Scientist: The target is a GntR-family transcriptional regulator from Mageeibacillus indolicus: MFAIDFRSREPIYMQIKQQIIKLILTGVLKEDEQLPTVRQVSLDLNVNPNTVQKAYQQLDEAGFIYSLTGKGSFIAPLKNKNEVIERKITQELSKGVSQALTYDYTPKKIHEKTDECIDDWKNRNA

The starting binder is this nanobody: QVQLQESGGGLVQPGGSLRLSCAASGTGVIIFAMGWYRQAPGKERELVASILLEIKKKYAESVEGRFTISRDNVKNTLYLQMNSLKPEDTAMYYCRDLNTQSWGQGTQVTVSS

Predicted structure:
């Protein structure tokens, strides 16, 4: 998920959560940076505050952010950042590989399709 | 995928102002984080300013106090107001979707007397 899409079947709180995780893992949001408040995000996106609060609560429970009473929510230090990234990538690739094997793709064809996806990404981001 | 198109660059004298715009395609889609980058000749692209939604703004030290980033979620448009321009601000300016890491095509800003 790359943007907040109100037409998506993905719940809005999940989209907010995934966007923030992406920004943390890529270093756009750095340790101890303050996030916008639940209220600020709720007003800006025109969504129920409980939706934003749910996303922030789950980020806190997962150790991506921490809260200071009366001060707000902040980016937490991540001890196992590389393991988190690797696990996420493995999960996504596993989904694609499982589908390909279900349709009787050979390992060779799976590799070829993966190479094509890499090339497409490079062309999009060149 | 979101497509980005910058505009508003040009030639300006030192001390002048320019306003850059970046139109993002997509209806019903709000890009959570966006940024402006610049690349001077012979240098790497550097972050100039970033913004979360319409709310949290960050600036490179070299432009803080002179540049203002903003955006309009409804229009899917990102802005950079550049005041008190210096020759050192001369660069190609790029809009970036920080979630997808997609770039725009760039708009040239030249500050010269």

Where do they meet?

Colleague: With each chain numbered sequentially, not by an antibody scheme, the binder's CDR1 lies against the target's N-terminal loop and the helix carrying Gln19, Ile20 and Leu23. CDR2 covers target Pro36, Val41, Asp44 and Leu45, while CDR3 reaches target Phe2, Gln19 and Val28. All structures and binding outcomes here are computed predictions, not measurements.

Scientist: Binder Ile30 touches target Ile4, Phe6 and Leu45, and binder Leu53 touches Val41 and Leu45. How does predicted affinity change with isoleucine 30 to methionine plus leucine 53 to phenylalanine?

Colleague: Predicted affinity falls, so the start remains the working design. The mutant has no reliable pose, and neither replacement can be blamed alone.

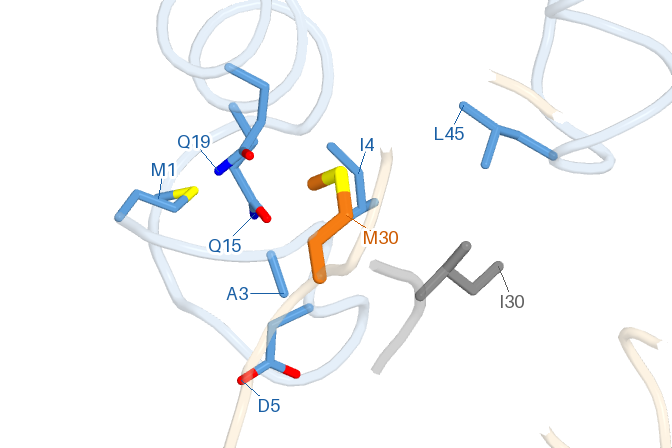
Isoleucine 30 to methionine, overlaid on the earlier pose near target Ile4 and Leu45, with the old side chain gray, the new orange and target residues blue. Here and below, any dashes link polar atoms that lie close in one sampled model; the discussion ignores those that don't recur across predictions.

Scientist: Binder Asp97, in CDR3, has no steady target contact. What would you expect from aspartate 97 to glutamate?

Colleague: Expect roughly unchanged binding, so Asp97 stays. The longer acid only grazes target Phe2 and Ala3, probably too lightly to matter.

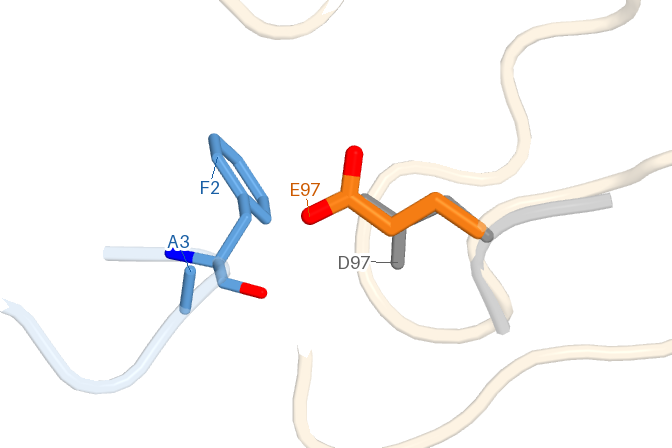
Aspartate 97 to glutamate, beside target Phe2 and Ala3.

Scientist: In CDR1, Val29 rests on target Asp5. Does valine 29 to glycine make the association less stable?

Colleague: No, the modelled association becomes more stable, and Gly29 joins the working design. It just brushes target Ala3, Ile4 and Asp5, while binder Thr27 and Gly28 lose backbone hydrogen bonds. The contacts don't explain the gain, though glycine may let the loop relax.

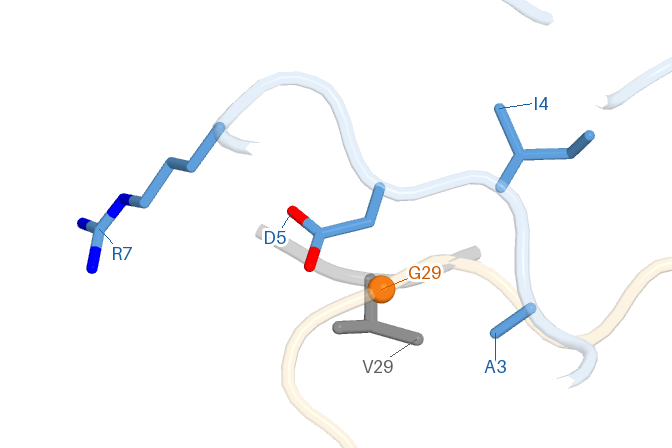
Valine 29 to glycine, beside target Ala3, Ile4 and Asp5.

Scientist: Binder Leu53 sits on target Val41 and Leu45, while CDR3's Asn99 hydrogen-bonds to target Gln19 and touches Leu23. How does a mutant with leucine 53 to isoleucine and asparagine 99 to tyrosine compare?

Colleague: It is predicted to bind more weakly than the working design and is dropped. No dependable pose emerges to show whether the altered branching or the bulky ring is responsible.

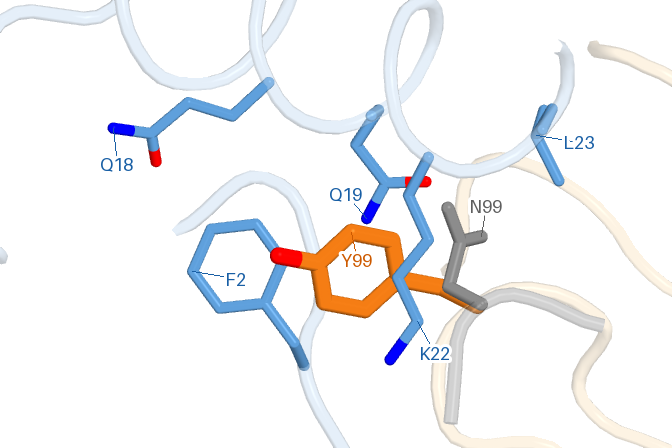
Asparagine 99 to tyrosine, near target Gln19, Lys22 and Leu23.

Scientist: CDR2's Glu54 lies against target Asp44, hydrogen-bonding to it through the backbone. Does glutamate 54 to serine improve, impair or maintain binding?

Colleague: It improves predicted binding and is kept. Ser54 retains the backbone bond and adds a side-chain hydrogen bond to Asp44. Exchanging a repelling negative charge for a small donor probably explains the gain.

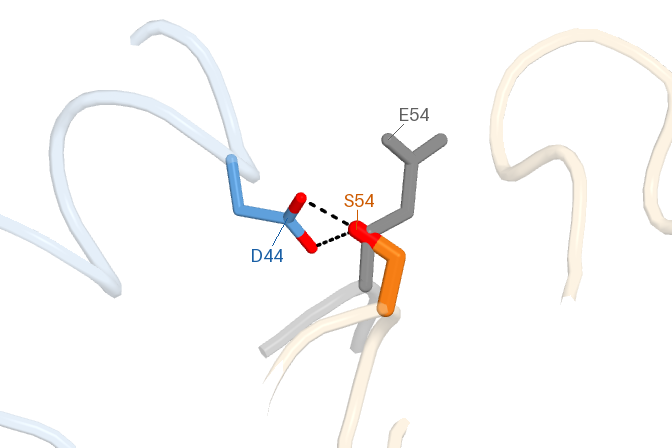
Glutamate 54 to serine, beside target Asp44.

Scientist: Back to binder Leu53, on target Val41 and Leu45. In your opinion, does leucine 53 to asparagine push affinity up or down?

Colleague: Far down, in the prediction, so leucine stays. No pose is trustworthy, but a short polar side chain presumably covers this hydrophobic patch poorly.

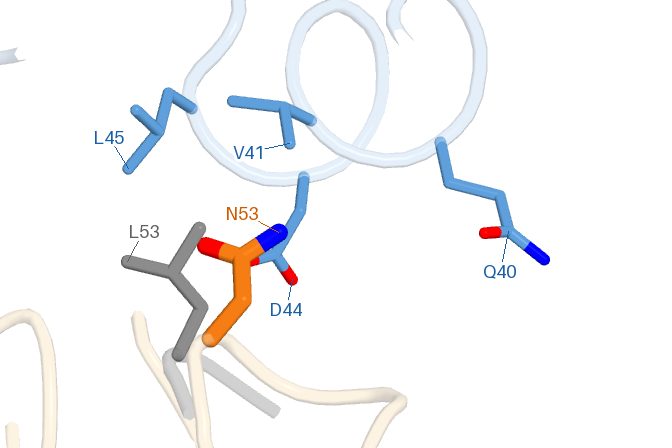
Leucine 53 to asparagine, near target Val41 and Leu45.

Scientist: Binder Asn99 hydrogen-bonds to target Gln19 and Lys22 and touches Leu23, while binder Thr100 now has no steady partner. Describe the effect of asparagine 99 to valine with threonine 100 to arginine.

Colleague: Predicted affinity rises, and both are carried forward. Both new residues settle against target Phe2, and binder Phe32 trades target Leu23 for Ile16. Covering Phe2's ring may outweigh the lost hydrogen bonds, though the credit belongs to the pair.

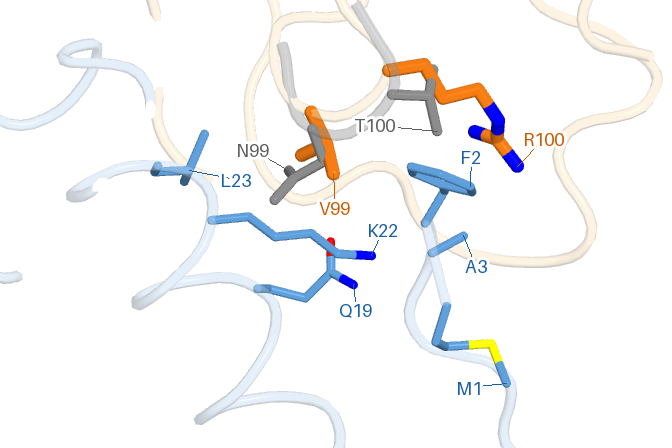
Asparagine 99 to valine and threonine 100 to arginine, near target Phe2 and Gln19.

Scientist: Binder Gly28 skims the target's N-terminal loop. What would you expect from glycine 28 to lysine?

Colleague: Expect about the same binding, and glycine remains. The lysine hardly reaches target Ala3 and Asp5 and forms no salt bridge there, so its charge probably adds little.

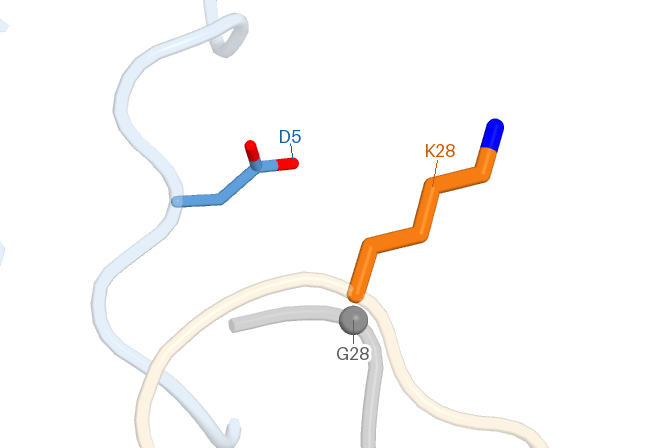
Glycine 28 to lysine, beside target Asp5.

Scientist: In CDR2, Leu53 covers target Val41 and Leu45, and Lys56 lies on target Gln34 and Pro36. Does leucine 53 to methionine with lysine 56 to tyrosine destabilize the association?

Colleague: Yes, it is predicted to be less stable, so neither is kept. Met53 holds only Val41, while Tyr56 contacts target Leu35 and Pro36 and hydrogen-bonds to Leu35's backbone. Binder Lys58 and Asn73 lose their hydrogen bonds to the target, and the losses may outweigh the gains.

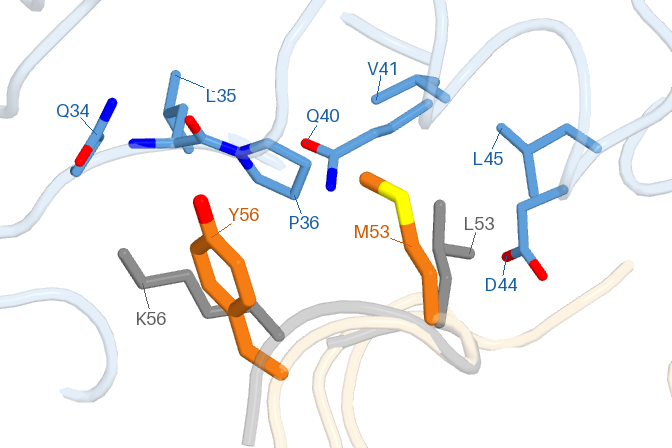
Leucine 53 to methionine and lysine 56 to tyrosine, near target Leu35, Pro36 and Val41.

Scientist: Binder Leu98 touches target Val28, and binder Arg100 touches target Phe2. How does the mutant with leucine 98 to methionine and arginine 100 to threonine bind?

Colleague: More weakly than the working design, by prediction, so it is set aside. Both positions keep their partners, but binder Lys58 loses its hydrogen bond to target Val28 and its packing against Glu33. The cost may be indirect, and can't be assigned to either replacement.

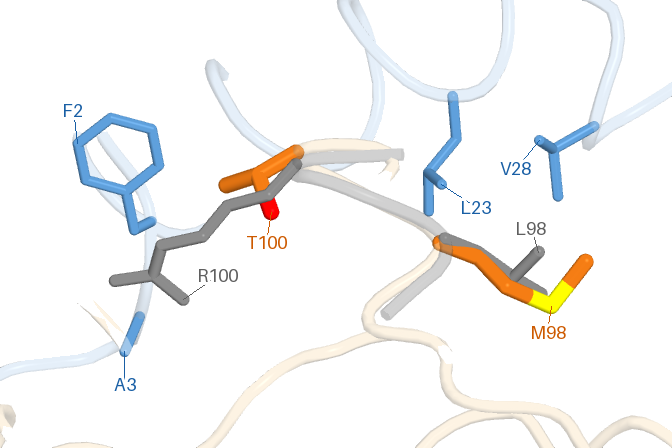
Leucine 98 to methionine and arginine 100 to threonine, near target Val28 and Phe2.

Scientist: Estimate whether leucine 53 to arginine, at the contact with target Val41 and Leu45, improves, impairs or maintains binding.

Colleague: It likely maintains binding, as modelled, and leucine stays. Arg53 gives up Val41 but still touches Leu45 and forms a salt bridge with target Asp44. Its long aliphatic stem may partly substitute for leucine, with the charge making up the difference.

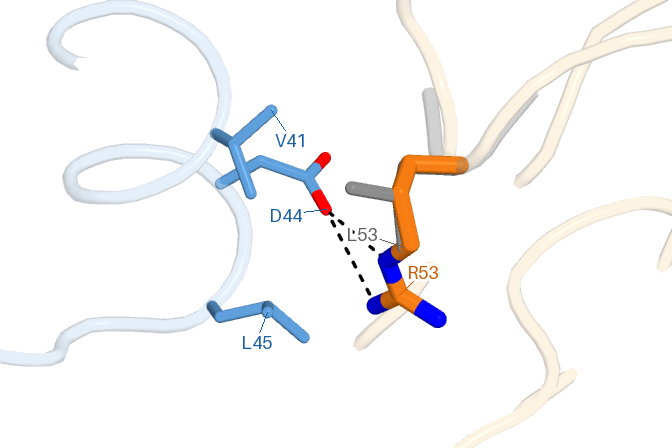
Leucine 53 to arginine, beside target Val41, Asp44 and Leu45.

Scientist: CDR1's Phe32 nestles among target Ile4, Ile16, Gln19 and Ile20, while CDR3's Gln101 grazes target Thr26 and Asn125. Do phenylalanine 32 to asparagine and glutamine 101 to asparagine together push affinity up or down?

Colleague: Predicted affinity goes sharply down, and both are discarded. Asn32 finds no steady partner, and Asn101 only brushes Asn125. The binder shifts, losing the backbone hydrogen bonds from its Ile30 and Ser54. Removing the ring from that largely hydrophobic cluster is a plausible cause, but this mutant doesn't isolate it.

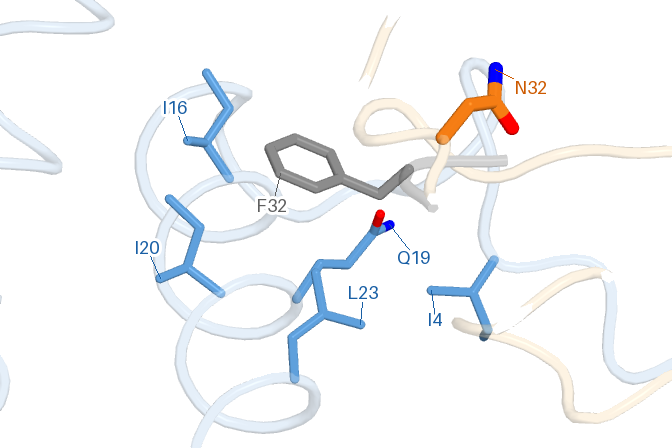
Phenylalanine 32 to asparagine, among target Ile4, Ile16, Gln19 and Ile20.

Scientist: Binder Val99 leans on target Phe2. What does valine 99 to glutamate do to affinity?

Colleague: Predicted affinity falls steeply, so valine stays. Glu99 leaves Phe2 and hydrogen-bonds to target Gln19 and Lys22, much as asparagine does. Those bonds apparently cannot repay the lost packing and the cost of partly burying a charge.

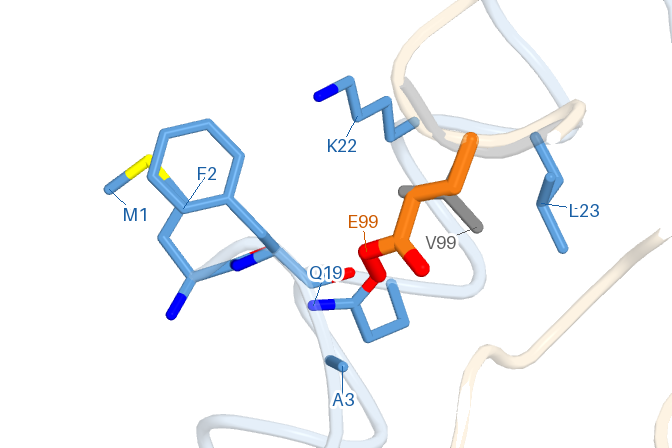
Valine 99 to glutamate, near target Phe2, Gln19 and Lys22.

Scientist: What would you expect from leucine 53 to tyrosine, again facing target Val41 and Leu45?

Colleague: Expect much weaker binding, so it isn't adopted. Tyr53 reaches both residues and target Pro36, but the pose moves, breaking binder Ile30's backbone bond to target Ile4 and pulling binder Ile55 off Val41. The rigid ring probably fits only by displacing its neighbours.

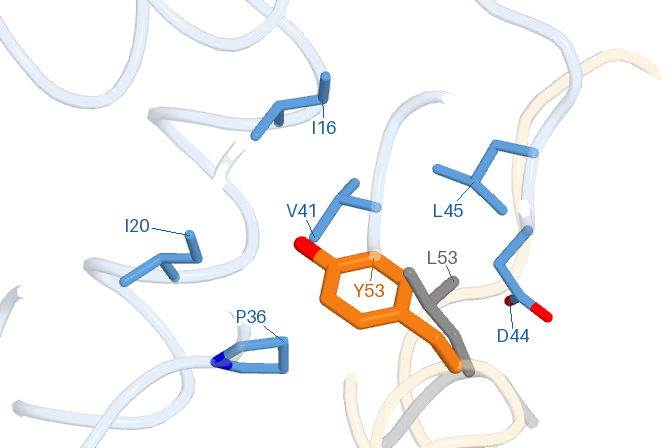
Leucine 53 to tyrosine, near target Pro36, Val41 and Leu45.

Scientist: Binder Gln101 only skims target Thr26 and Asn125. Does glutamine 101 to aspartate make the association less stable?

Colleague: Yes, far less stable in the prediction, so glutamine remains. Asp101 makes only glancing contact with target Trp121 and Asn125, which doesn't explain so large a loss.

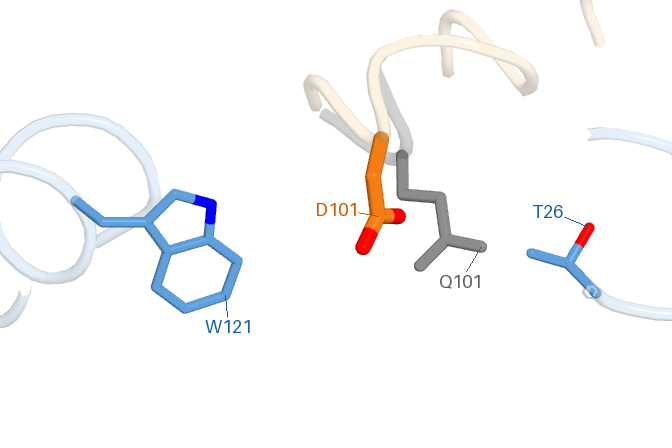
Glutamine 101 to aspartate, near target Thr26 and Trp121.

Scientist: Binder Ser54 hydrogen-bonds to target Asp44 through both backbone and side chain. How does the serine 54 to asparagine mutant compare?

Colleague: It is predicted to bind more weakly than the working design, which keeps serine. Only the backbone bond survives, suggesting that the longer amide is poorly placed to replace the hydroxyl.

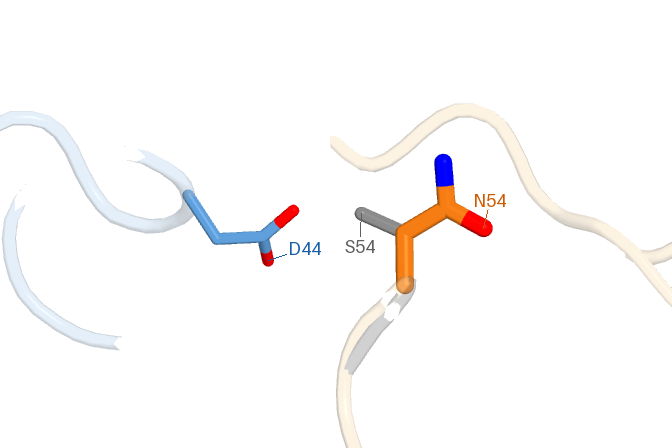
Serine 54 to asparagine, beside target Asp44.

Scientist: Which design comes out best overall?

Colleague: The one combining valine 29 to glycine, glutamate 54 to serine, asparagine 99 to valine and threonine 100 to arginine. Its interface is confidently modelled, and its predicted binding is far better than the start's. Its sequence is: QVQLQESGGGLVQPGGSLRLSCAASGTGGIIFAMGWYRQAPGKERELVASILLSIKKKYAESVEGRFTISRDNVKNTLYLQMNSLKPEDTAMYYCRDLVRQSWGQGTQVTVSS

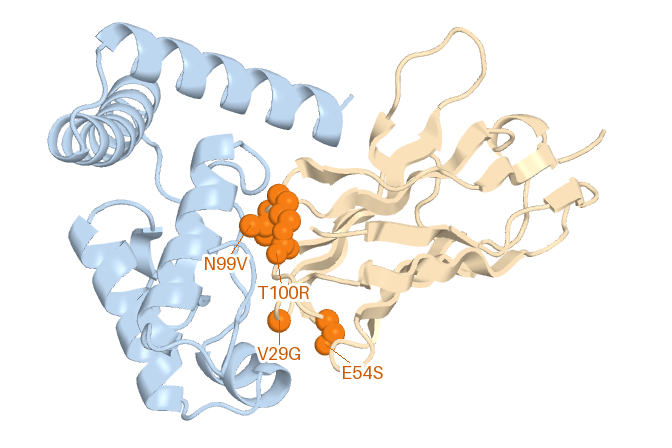
The final complex, with the target pale blue, the binder pale orange and side chains that differ from the start as orange spheres.

Scientist: So what does this target want from a binder?

Colleague: The predictions favor well-fitted hydrophobic contacts: binder Phe32 among target Ile4, Ile16 and Ile20, binder Leu53 on target Val41 and Leu45, and binder Val99 and Arg100, as a pair, on target Phe2. They also favor glycine at binder position 29 and a small, neutral hydrogen-bond donor at 54, facing target Asp44. Around these, binder Ile30 pairs with the backbone of target Ile4, binder Ile55 covers target Pro36 and Val41, and binder Lys58 forms a salt bridge with target Glu33.

They disfavor glutamate at binder positions 54 and 99, asparagine at 54 and aspartate at 101. Position 53 seems to need a sizeable aliphatic stretch: arginine matches leucine, whereas asparagine and tyrosine fare far worse. Judge each replacement by the whole interface, since a new local contact can come with larger losses elsewhere.